# Reading a minibinder interface on a DUF2750 protein, swap by swap

The target is a DUF2750 domain-containing protein from the Alteromonadaceae, and the sequence used here may be just one domain of it.

Target sequence: MNEISQENFLALSKMLPELRFEYALTQMIEKQSLWGLYGENGWVMLKADDDACIPIWPHKEFAEAWVKNEFPDCQPKQIDFVEWIGTWLPGMKNNNTLVLVFPLGDDEEGIMLEAEEMIDCIEEDLKKLAANDPS

The site is mostly helical, mixing hydrophobic side chains with many acidic ones. A 68-residue minibinder meets it mainly through the binder's second and third helices.

Starting binder: SIAAIVARLSGEEAIELLRAALRAYDSADEAGKAAVKRLSAVIIERYREARERLRRLLEEDPGAFRRN

Computed backbone of the complex, before any changes:
Amino acid sequence: MNEISQENFLALSKMLPELRFEYALTQMIEKQSLWGLYGENGWVMLKADDDACIPIWPHKEFAEAWVKNEFPDCQPKQIDFVEWIGTWLPGMKNNNTLVLVFPLGDDEEGIMLEAEEMIDCIEEDLKKLAANDPS
Amino acid sequence: SIAAIVARLSGEEAIELLRAALRAYDSADEAGKAAVKRLSAVIIERYREARERLRRLLEEDPGAFRRN
Repeated sequence: MNEISQENFLALSKMLPELRFEYALTQMIEKQSLWGLYGENGWVMLKADDDACIPIWPHKEFAEAWVKNEFPDCQPKQIDFVEWIGTWLPGMKNNNTLVLVFPLGDDEEGIMLEAEEMIDCIEEDLKKLAANDPS
Repeated sequence: SIAAIVARLSGEEAIELLRAALRAYDSADEAGKAAVKRLSAVIIERYREARERLRRLLEEDPGAFRRN
């Protein structure tokens, strides 16, 4: 079980949303997984104006902390990275469902973006891996 | 095996193969979906190991990698 240390939890909690976004992208690729929230009626979706969004986190502990403040009857549930970019995001693009990346409690909101934008960001990060590995 | 195939590819070729596989994931059968997951894991582990090795070298001898 890959628990995040208390020191890293605190350090990430102090990051600006843009840095948390970049961290979350790196982590979901590296760990091949990410975290959403699951309740009695399935995966948790939030309202953002007229659109729905799905919150996600790079570590279980942040989803746990967030759910205690917002949705006490829900629990973190892991999402496989390949399923995320291969099935979830395309379906969300078709339904105009947004992604909310790495929100914190209280007034510390995450970056919100369209599913197609999320796909593009992930693919861009994958290309950067190739550029950083001179064979 | 998938690992053997990936080992023969350049980093760019491996990432483009993964990208194409991810785009085809939802329409693949169960064997194909399992193969895409294995491909992703193999490719990402290759980069994780390289990054960890570099990090250790920089911590042991920071001057060894200084450029200009």

All structures and outcomes here are computed predictions, and none has been checked at the bench. Each step makes one or more swaps in the parent, the best binder so far. Swapped residues always belong to the binder.

## The two contact helices

Step 1. Should Arg19 to Leu, Ala28 to Phe, Ile44 to Met and Ala50 to Trp go into affinity maturation together?

Result: Yes, they are predicted to boost binding, and this variant becomes the parent. On helix 2, Leu19 gives up a salt bridge to the target's Glu123 but packs against that residue, Leu126 and Lys127. On helix 3, Met44 keeps the target's Ile29 and trades Glu30 and Gln32 for Leu129. Trp50 reaches the target's Asn132, while loop residue Phe28 makes no steady contact. Better hydrophobic packing is a plausible cause, though no single swap can take the credit.

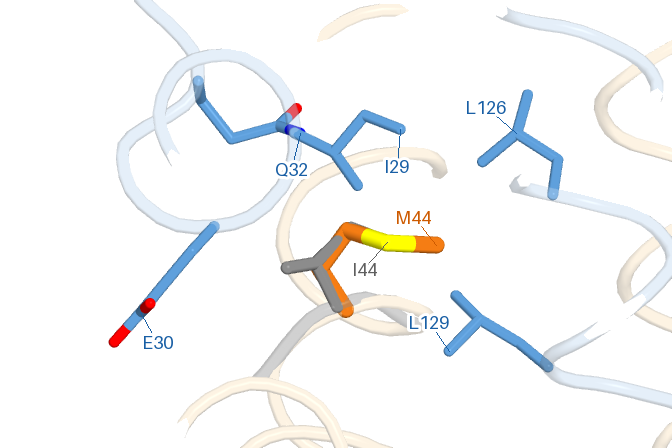
Ile44 to Met near the target's Ile29, Glu30, Gln32, Leu126 and Leu129, with the old side chain gray, the new one orange and target residues blue. Here and below, any dashes link polar atoms that lie close in one sampled model; a bond that most other predictions lack is treated as absent in the text.

Step 2. Would one expect weaker binding from Ser10 to Thr, Glu16 to Asp, Tyr47 to Leu and Glu52 to Ile?

Result: Yes, weaker binding is expected, so the parent stays. Leu47, on helix 3, still packs against the target's Leu129 and Asp133, but lacks tyrosine's broad ring and its hydrogen bond to Asp133. The other three positions have little or no target contact before or after, making position 47 the likeliest cause.

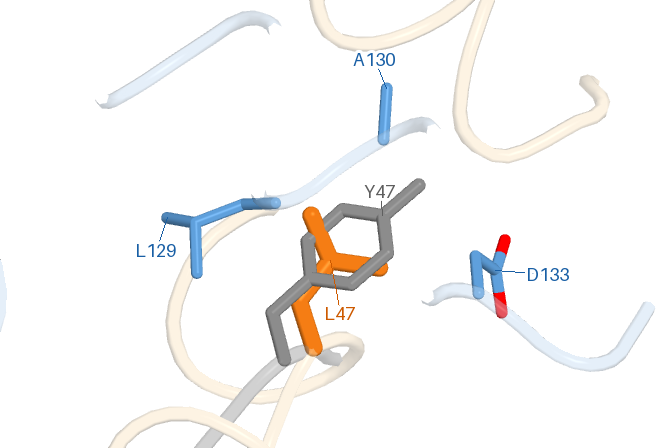
Tyr47 to Leu beside the target's Leu129, Ala130 and Asp133.

Step 3. Good or bad for binding: Ile15 to Leu, Leu19 to Asp, Arg23 to Val and Trp50 to Gln?

Result: Very bad, the prediction says, and the set is dropped. Asp19 replaces hydrophobic packing with a negative charge near the target's Glu123, just as Val23 removes a salt bridge to it. Together these probably turn attraction into repulsion. Leu15 keeps the target's Leu126 and Ala130, while Gln50 loses Asn132.

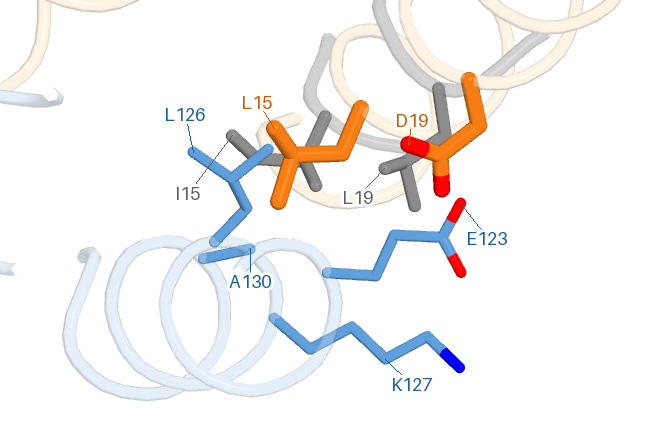
Ile15 to Leu and Leu19 to Asp near the target's Glu123, Leu126, Lys127 and Ala130.

## Along helix 3

Step 4. Is affinity gained or lost with Lys37 to Arg, Ser40 to Arg, Arg46 to Lys and Glu59 to Ser?

Result: A great deal of predicted affinity is lost, so the parent stands. Lys46 only grazes the target's Asp133, where arginine makes a salt bridge. Arg37 keeps the bridge to the target's Glu83 with less packing, Arg40 adds one to Asp80, and position 59 has no steady contact either way. The lost bridge or crowding by two neighboring arginines could be responsible.

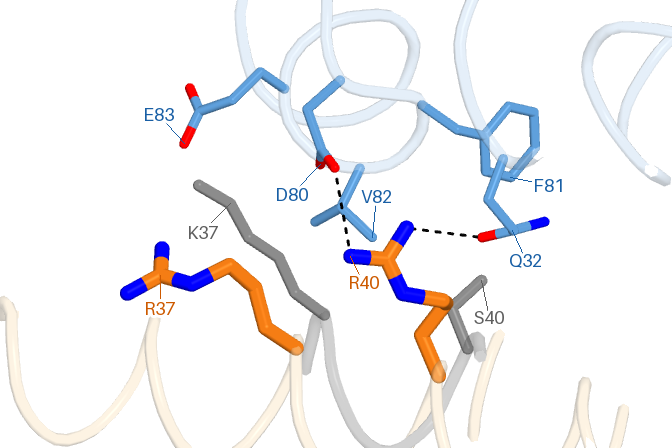
Ser40 to Arg and Lys37 to Arg near the target's Gln32, Asp80, Val82 and Glu83.

Step 5. Is the Arg51 to Leu variant predicted to be the better binder?

Result: Yes, it is predicted to be better, and it becomes the parent. In the outgoing parent, Arg51 packs only against the target's Glu30. Leucine keeps that contact and adds Ile29 and Leu129, the pair that the binder's Met44 also touches. It probably completes a hydrophobic cluster with no charge to bury. The binder's Tyr47 loses its hydrogen bond to the target's Asp133, so that bond looks dispensable.

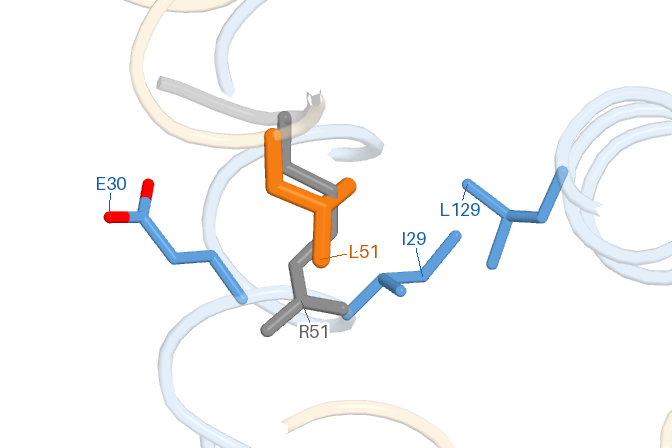
Arg51 to Leu beside the target's Ile29, Glu30 and Leu129.

Step 6. Is binding lost with Glu16 to Gln, Arg23 to Met, Met44 to Phe and Arg67 to Gln?

Result: Yes, modelled binding declines sharply, and none is kept. Gln67, in the binder's tail, loses salt bridges to the target's Glu22, Glu124 and Asp125. Met23 trades its bridge to the target's Glu123 for packing on Ile85, and position 16 still just brushes Lys127. Phe44 adds the target's Gln32 and Phe81, though its rigid ring may fit less comfortably. Removing two arginines from an acidic surface is a likely cost.

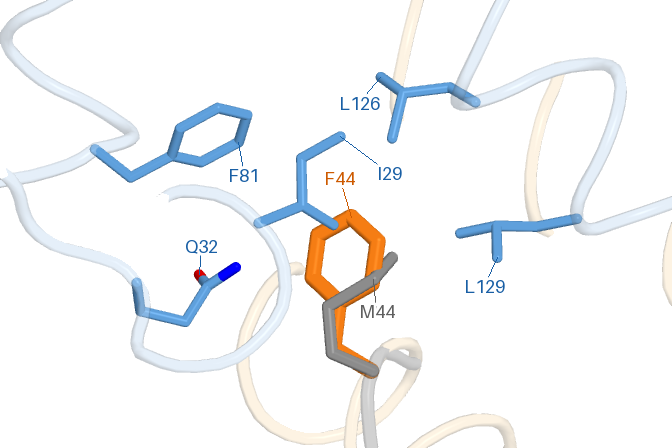
Met44 to Phe among the target's Ile29, Gln32, Phe81, Leu126 and Leu129.

## Near the target's C-terminal end

Step 7. Should Glu12 to Asp go forward for maturation?

Result: It is optional, since predicted binding seems unaffected, and the parent keeps Glu12. Both acids, near the start of helix 2, merely skim the target's Ala130, so a shorter side chain has little to lose.

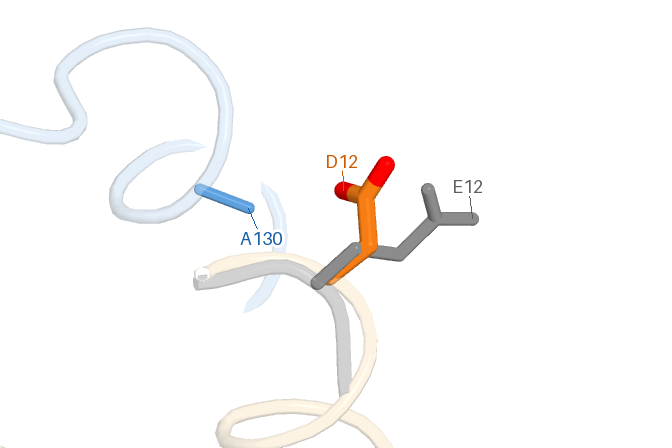
Glu12 to Asp near the target's Ala130.

Step 8. Would one anticipate the Trp50 to Ala variant binding less well than the parent?

Result: No, comparable binding is anticipated, and Trp50 stays. Alanine gives up the packing on the target's Asn132 and only grazes Leu129. Since this reverses one swap from step 1, the tryptophan probably contributes little to that earlier gain, despite its size.

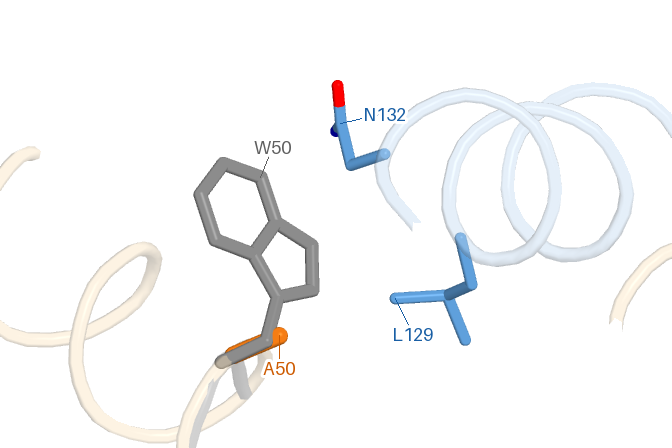
Trp50 to Ala near the target's Leu129 and Asn132.

## The acidic patches and their neighbors

Step 9. Good or bad for binding: Lys37 to Gln?

Result: Neither, according to the prediction, so Lys37 remains. Glutamine loses the salt bridge to the target's Glu83, but hydrogen-bonds to Asp80 and still packs on Val82. A neutral polar side chain appears able to stand in for the charge on this part of helix 3.

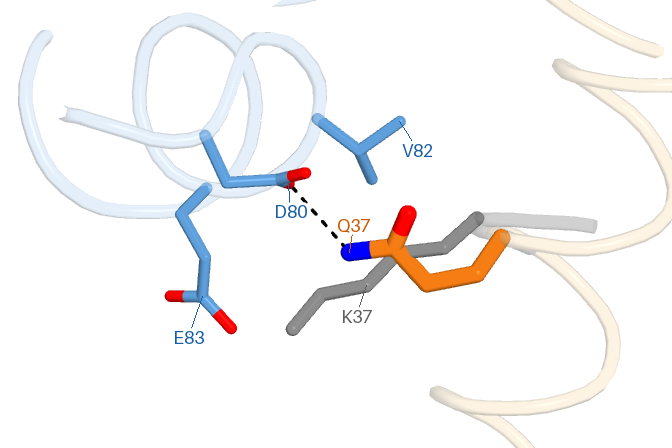
Lys37 to Gln beside the target's Asp80, Val82 and Glu83.

Step 10. Does the binder gain or lose affinity with Glu16 to Met, Leu19 to Val, Lys37 to Glu and Arg46 to Asp?

Result: It loses heavily in predicted affinity, and the parent is unchanged. Glu37 puts a negative charge beside the target's Asp80 and Glu83, and Asp46 loses both Asp133 and Pro134. The shorter Val19 no longer reaches the target's Lys127, although Met16 now does. The two charge reversals are the natural suspects: tolerating a neutral residue at 37 need not mean tolerating an acid.

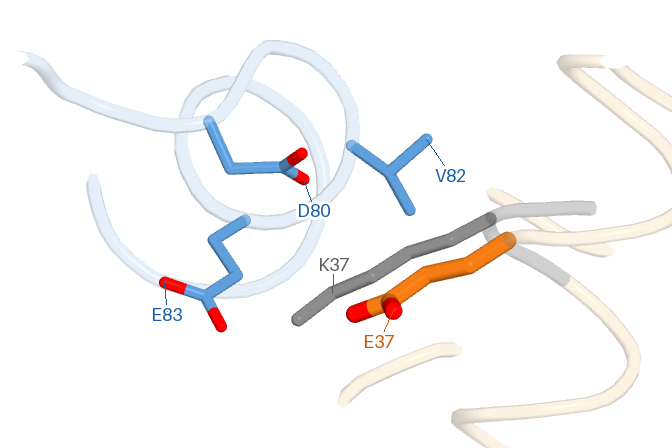
Lys37 to Glu beside the target's Asp80, Val82 and Glu83.

Step 11. Do Gly11 to Ser, Leu19 to Phe, Arg46 to Met and Phe65 to Asn make a better predicted binder?

Result: No, it is predicted to be far worse and is set aside. The binder shifts on the target, with Phe19 leaving the target's Leu126 and Lys127 for Ile85, Ile119 and Ile122. The target's Asp133 loses both a backbone hydrogen bond from position 11 and the salt bridge from position 46, while Asn65 lets go of Glu22. The bulky ring and the lost polar anchors may both contribute.

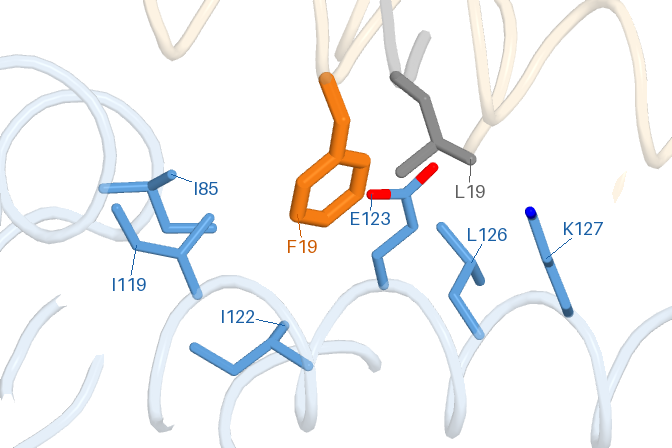
Leu19 to Phe among the target's Ile85, Ile119, Ile122, Glu123, Leu126 and Lys127.

Step 12. Is binding lost with Tyr25 to Phe?

Result: No, it is preserved in the model, and the parent keeps Tyr25. The ring, on helix 2, still lies against the target's Val82, Glu83 and Gly86. Only the hydrogen bond to Glu83 disappears, which suggests the hydroxyl adds little.

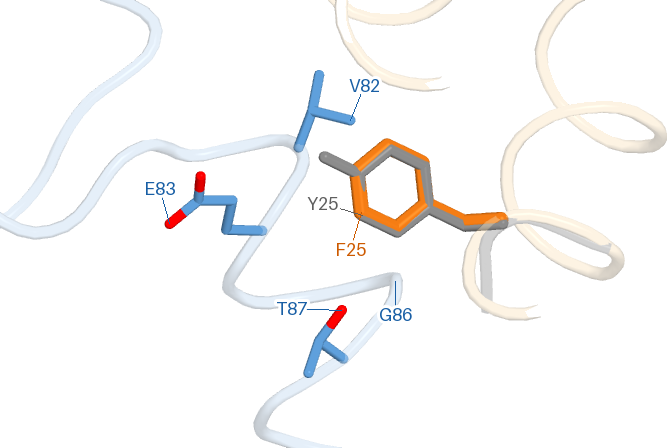
Tyr25 to Phe near the target's Val82, Glu83, Gly86 and Thr87.

Step 13. Does Lys33 to Arg belong in a maturation round?

Result: It is optional, with no evident effect on predicted binding, and is not adopted. This helix 3 position stays positive and makes no steady target contact with either side chain.

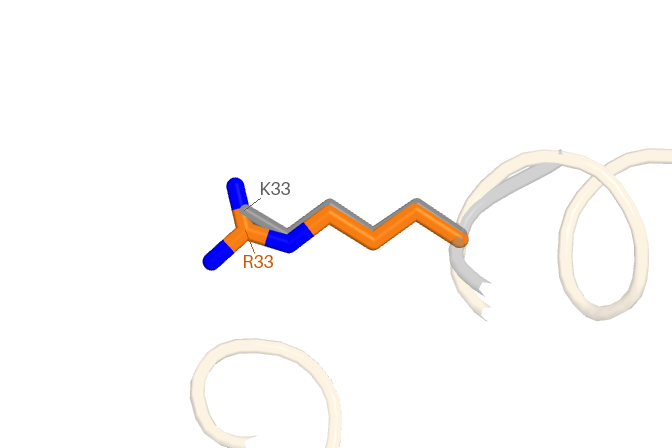
Lys33 to Arg, with no target residue close enough to be drawn.

## The helices and the binder's tail

Step 14. Would one expect Ile15 to Trp, Lys37 to Arg, Leu51 to Met and Arg67 to Glu to weaken binding?

Result: Yes, much weaker binding is expected, so the parent stays. The binder sits differently, with Met51 off the target's Ile29, Glu30 and Leu129, and Glu67 making none of arginine's salt bridges. Trp15 adds a hydrogen bond to the target's Asp133, but the one from the binder's Gly11 disappears. Arg37 still pairs with the target's Glu83. Tryptophan's bulk may displace the binder, although the losses at 51 and 67 could matter as much.

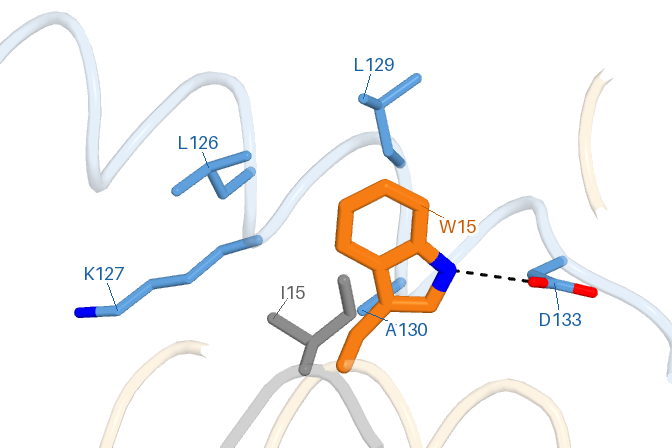
Ile15 to Trp near the target's Leu126, Lys127, Leu129, Ala130 and Asp133.

Step 15. Good or bad for binding: Phe65 to Gly?

Result: Neither, as modelled, and Phe65 is retained. Removing this tail side chain ends its packing on the target's Glu22. A ring against a charged residue probably offers little, which also makes position 65 an unlikely cause of the decline in step 11.

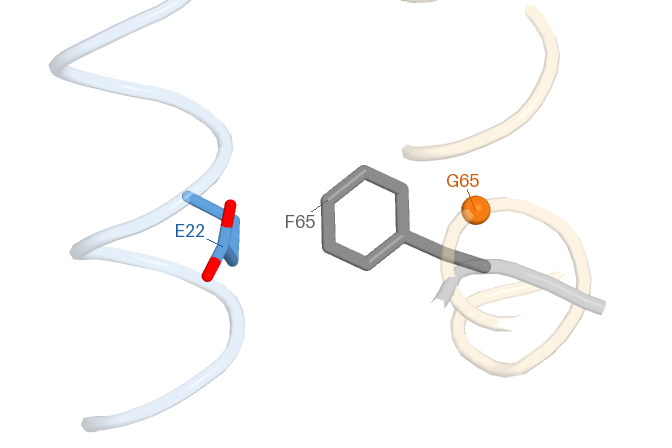
Phe65 to Gly near the target's Glu22.

Step 16. Does Leu58 to Ile gain or lose affinity?

Result: Neither; predicted affinity is conserved, and Leu58 stays. Late in helix 3, isoleucine keeps the target's Glu22 and Tyr23 and adds Met15. Nearby, the binder's hydrogen bonds to the target's Tyr23 and Gln27 drop out. Either hydrophobic shape seems to serve.

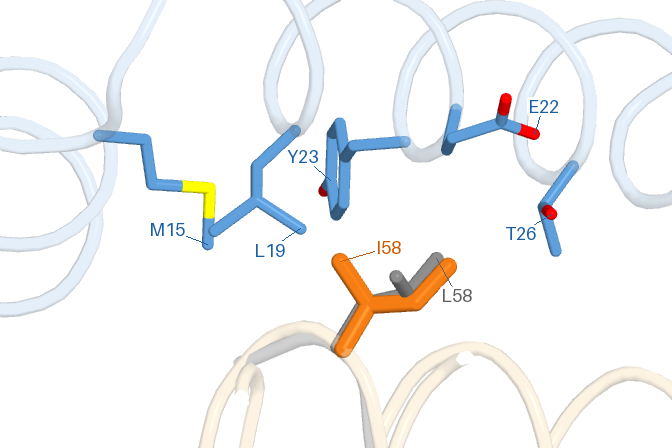
Leu58 to Ile near the target's Met15, Leu19, Glu22, Tyr23 and Thr26.

Step 17. Is a variant with Ile15 to Trp, Arg46 to Ile, Glu52 to Asn and Glu59 to Leu predicted to bind better?

Result: No, far worse binding is predicted, and it is discarded. Ile46 loses the target's Asp133 and Pro134. Trp15 touches the same residues as isoleucine, but the binder's Gly11 again loses its bond to the target's Asp133. Asn52 removes a like charge near the target's Glu30, and Leu59 trades a hydrogen bond to Tyr23 for added packing on Asn8 and Leu12. Any benefit there seems outweighed by the losses around Asp133.

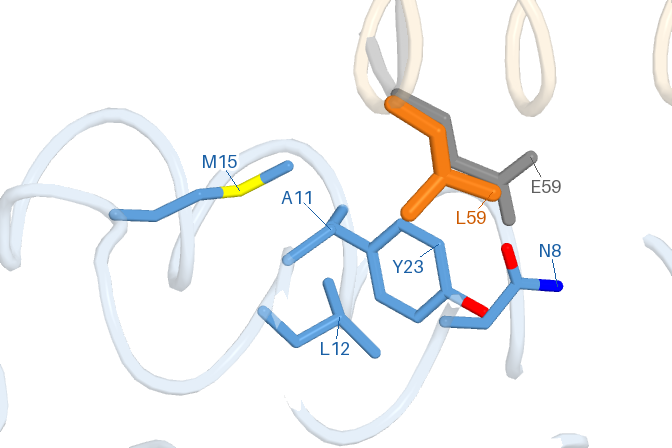
Glu59 to Leu near the target's Asn8, Ala11, Leu12, Met15 and Tyr23.

## Around the target's Val82 and Thr87

Step 18. Is binding lost with Asp26 to Ala?

Result: No, computed binding holds, and the parent keeps Asp26. Alanine, on helix 2, gives up a hydrogen bond to the target's Thr87 and just brushes Gly86. Water may replace that bond at little cost.

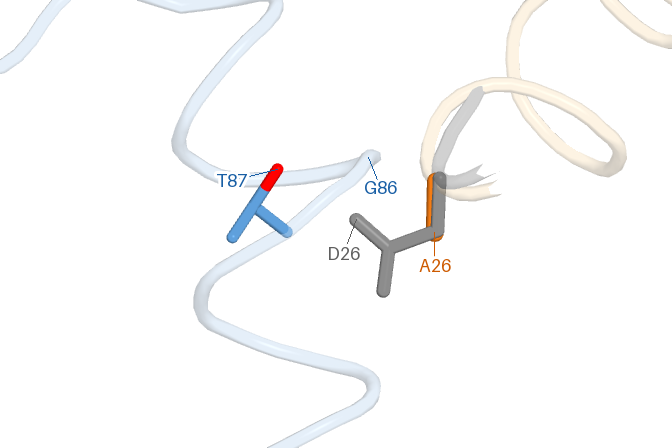
Asp26 to Ala near the target's Gly86 and Thr87.

Step 19. Should Val36 to Glu, Met44 to Val, Tyr47 to Leu and Arg55 to Gln go into maturation?

Result: No, they seem to undermine predicted binding severely, and the parent stands. The variant cannot be placed reliably on the target, so its contacts are unknown. In the parent, Val36 packs on the target's Val82, Met44 and Tyr47 both touch Leu129, and Arg55 forms a salt bridge with Glu30. Shrinking two packing residues while making helix 3 more negative could plausibly undo the interface.

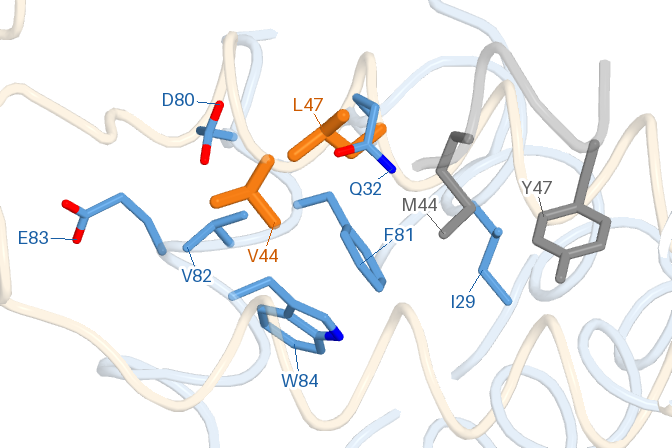
Tyr47 to Leu and Met44 to Val, with the variant laid onto the parent's pose near the target's Ile29, Gln32, Phe81 and Val82.

## What this target wants

The best design is the one from step 5, carrying Arg19 to Leu, Ala28 to Phe, Ile44 to Met, Ala50 to Trp and Arg51 to Leu. It is predicted to bind far better than the starting binder, with a confidently modelled interface.

Final binder: SIAAIVARLSGEEAIELLLAALRAYDSFDEAGKAAVKRLSAVIMERYREWLERLRRLLEEDPGAFRRN

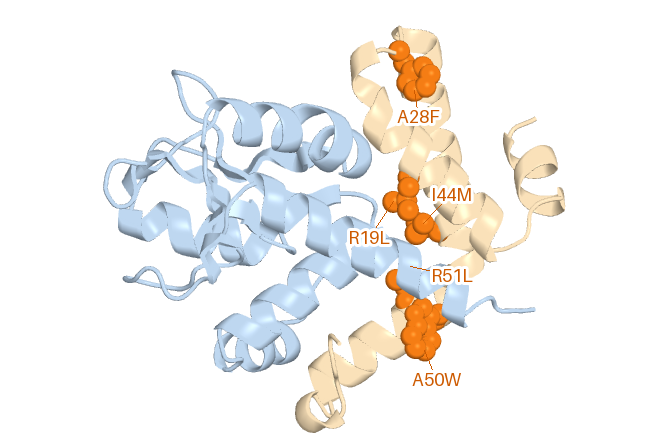
The final complex, with the target pale blue, the binder pale orange and side chains that differ from the start as orange spheres.

The predictions favor medium-sized hydrophobic side chains over the target's Ile29, Leu126 and Leu129, supplied by the binder's Ile15, Leu19, Met44 and Leu51, with the aromatic Tyr47 alongside. Leu51 is the only gain isolated by a single swap.

Around that core, they favor arginines facing the target's acids: binder position 46 at Asp133, 23 at Glu123, and 67 at Glu22, Glu124 and Asp125. Every variant replacing one is predicted to be far worse, though each carries other swaps too. Position 37 accepts lysine or glutamine, and position 25 either tyrosine or phenylalanine. Positions 12, 26, 33, 50, 58 and 65 tolerate the single swaps tried.

On the evidence of combined swaps, the predictions disfavor acids at binder positions 19, 37, 46 and 67, large rings at 15, 19 and 44, and leucine in place of Tyr47.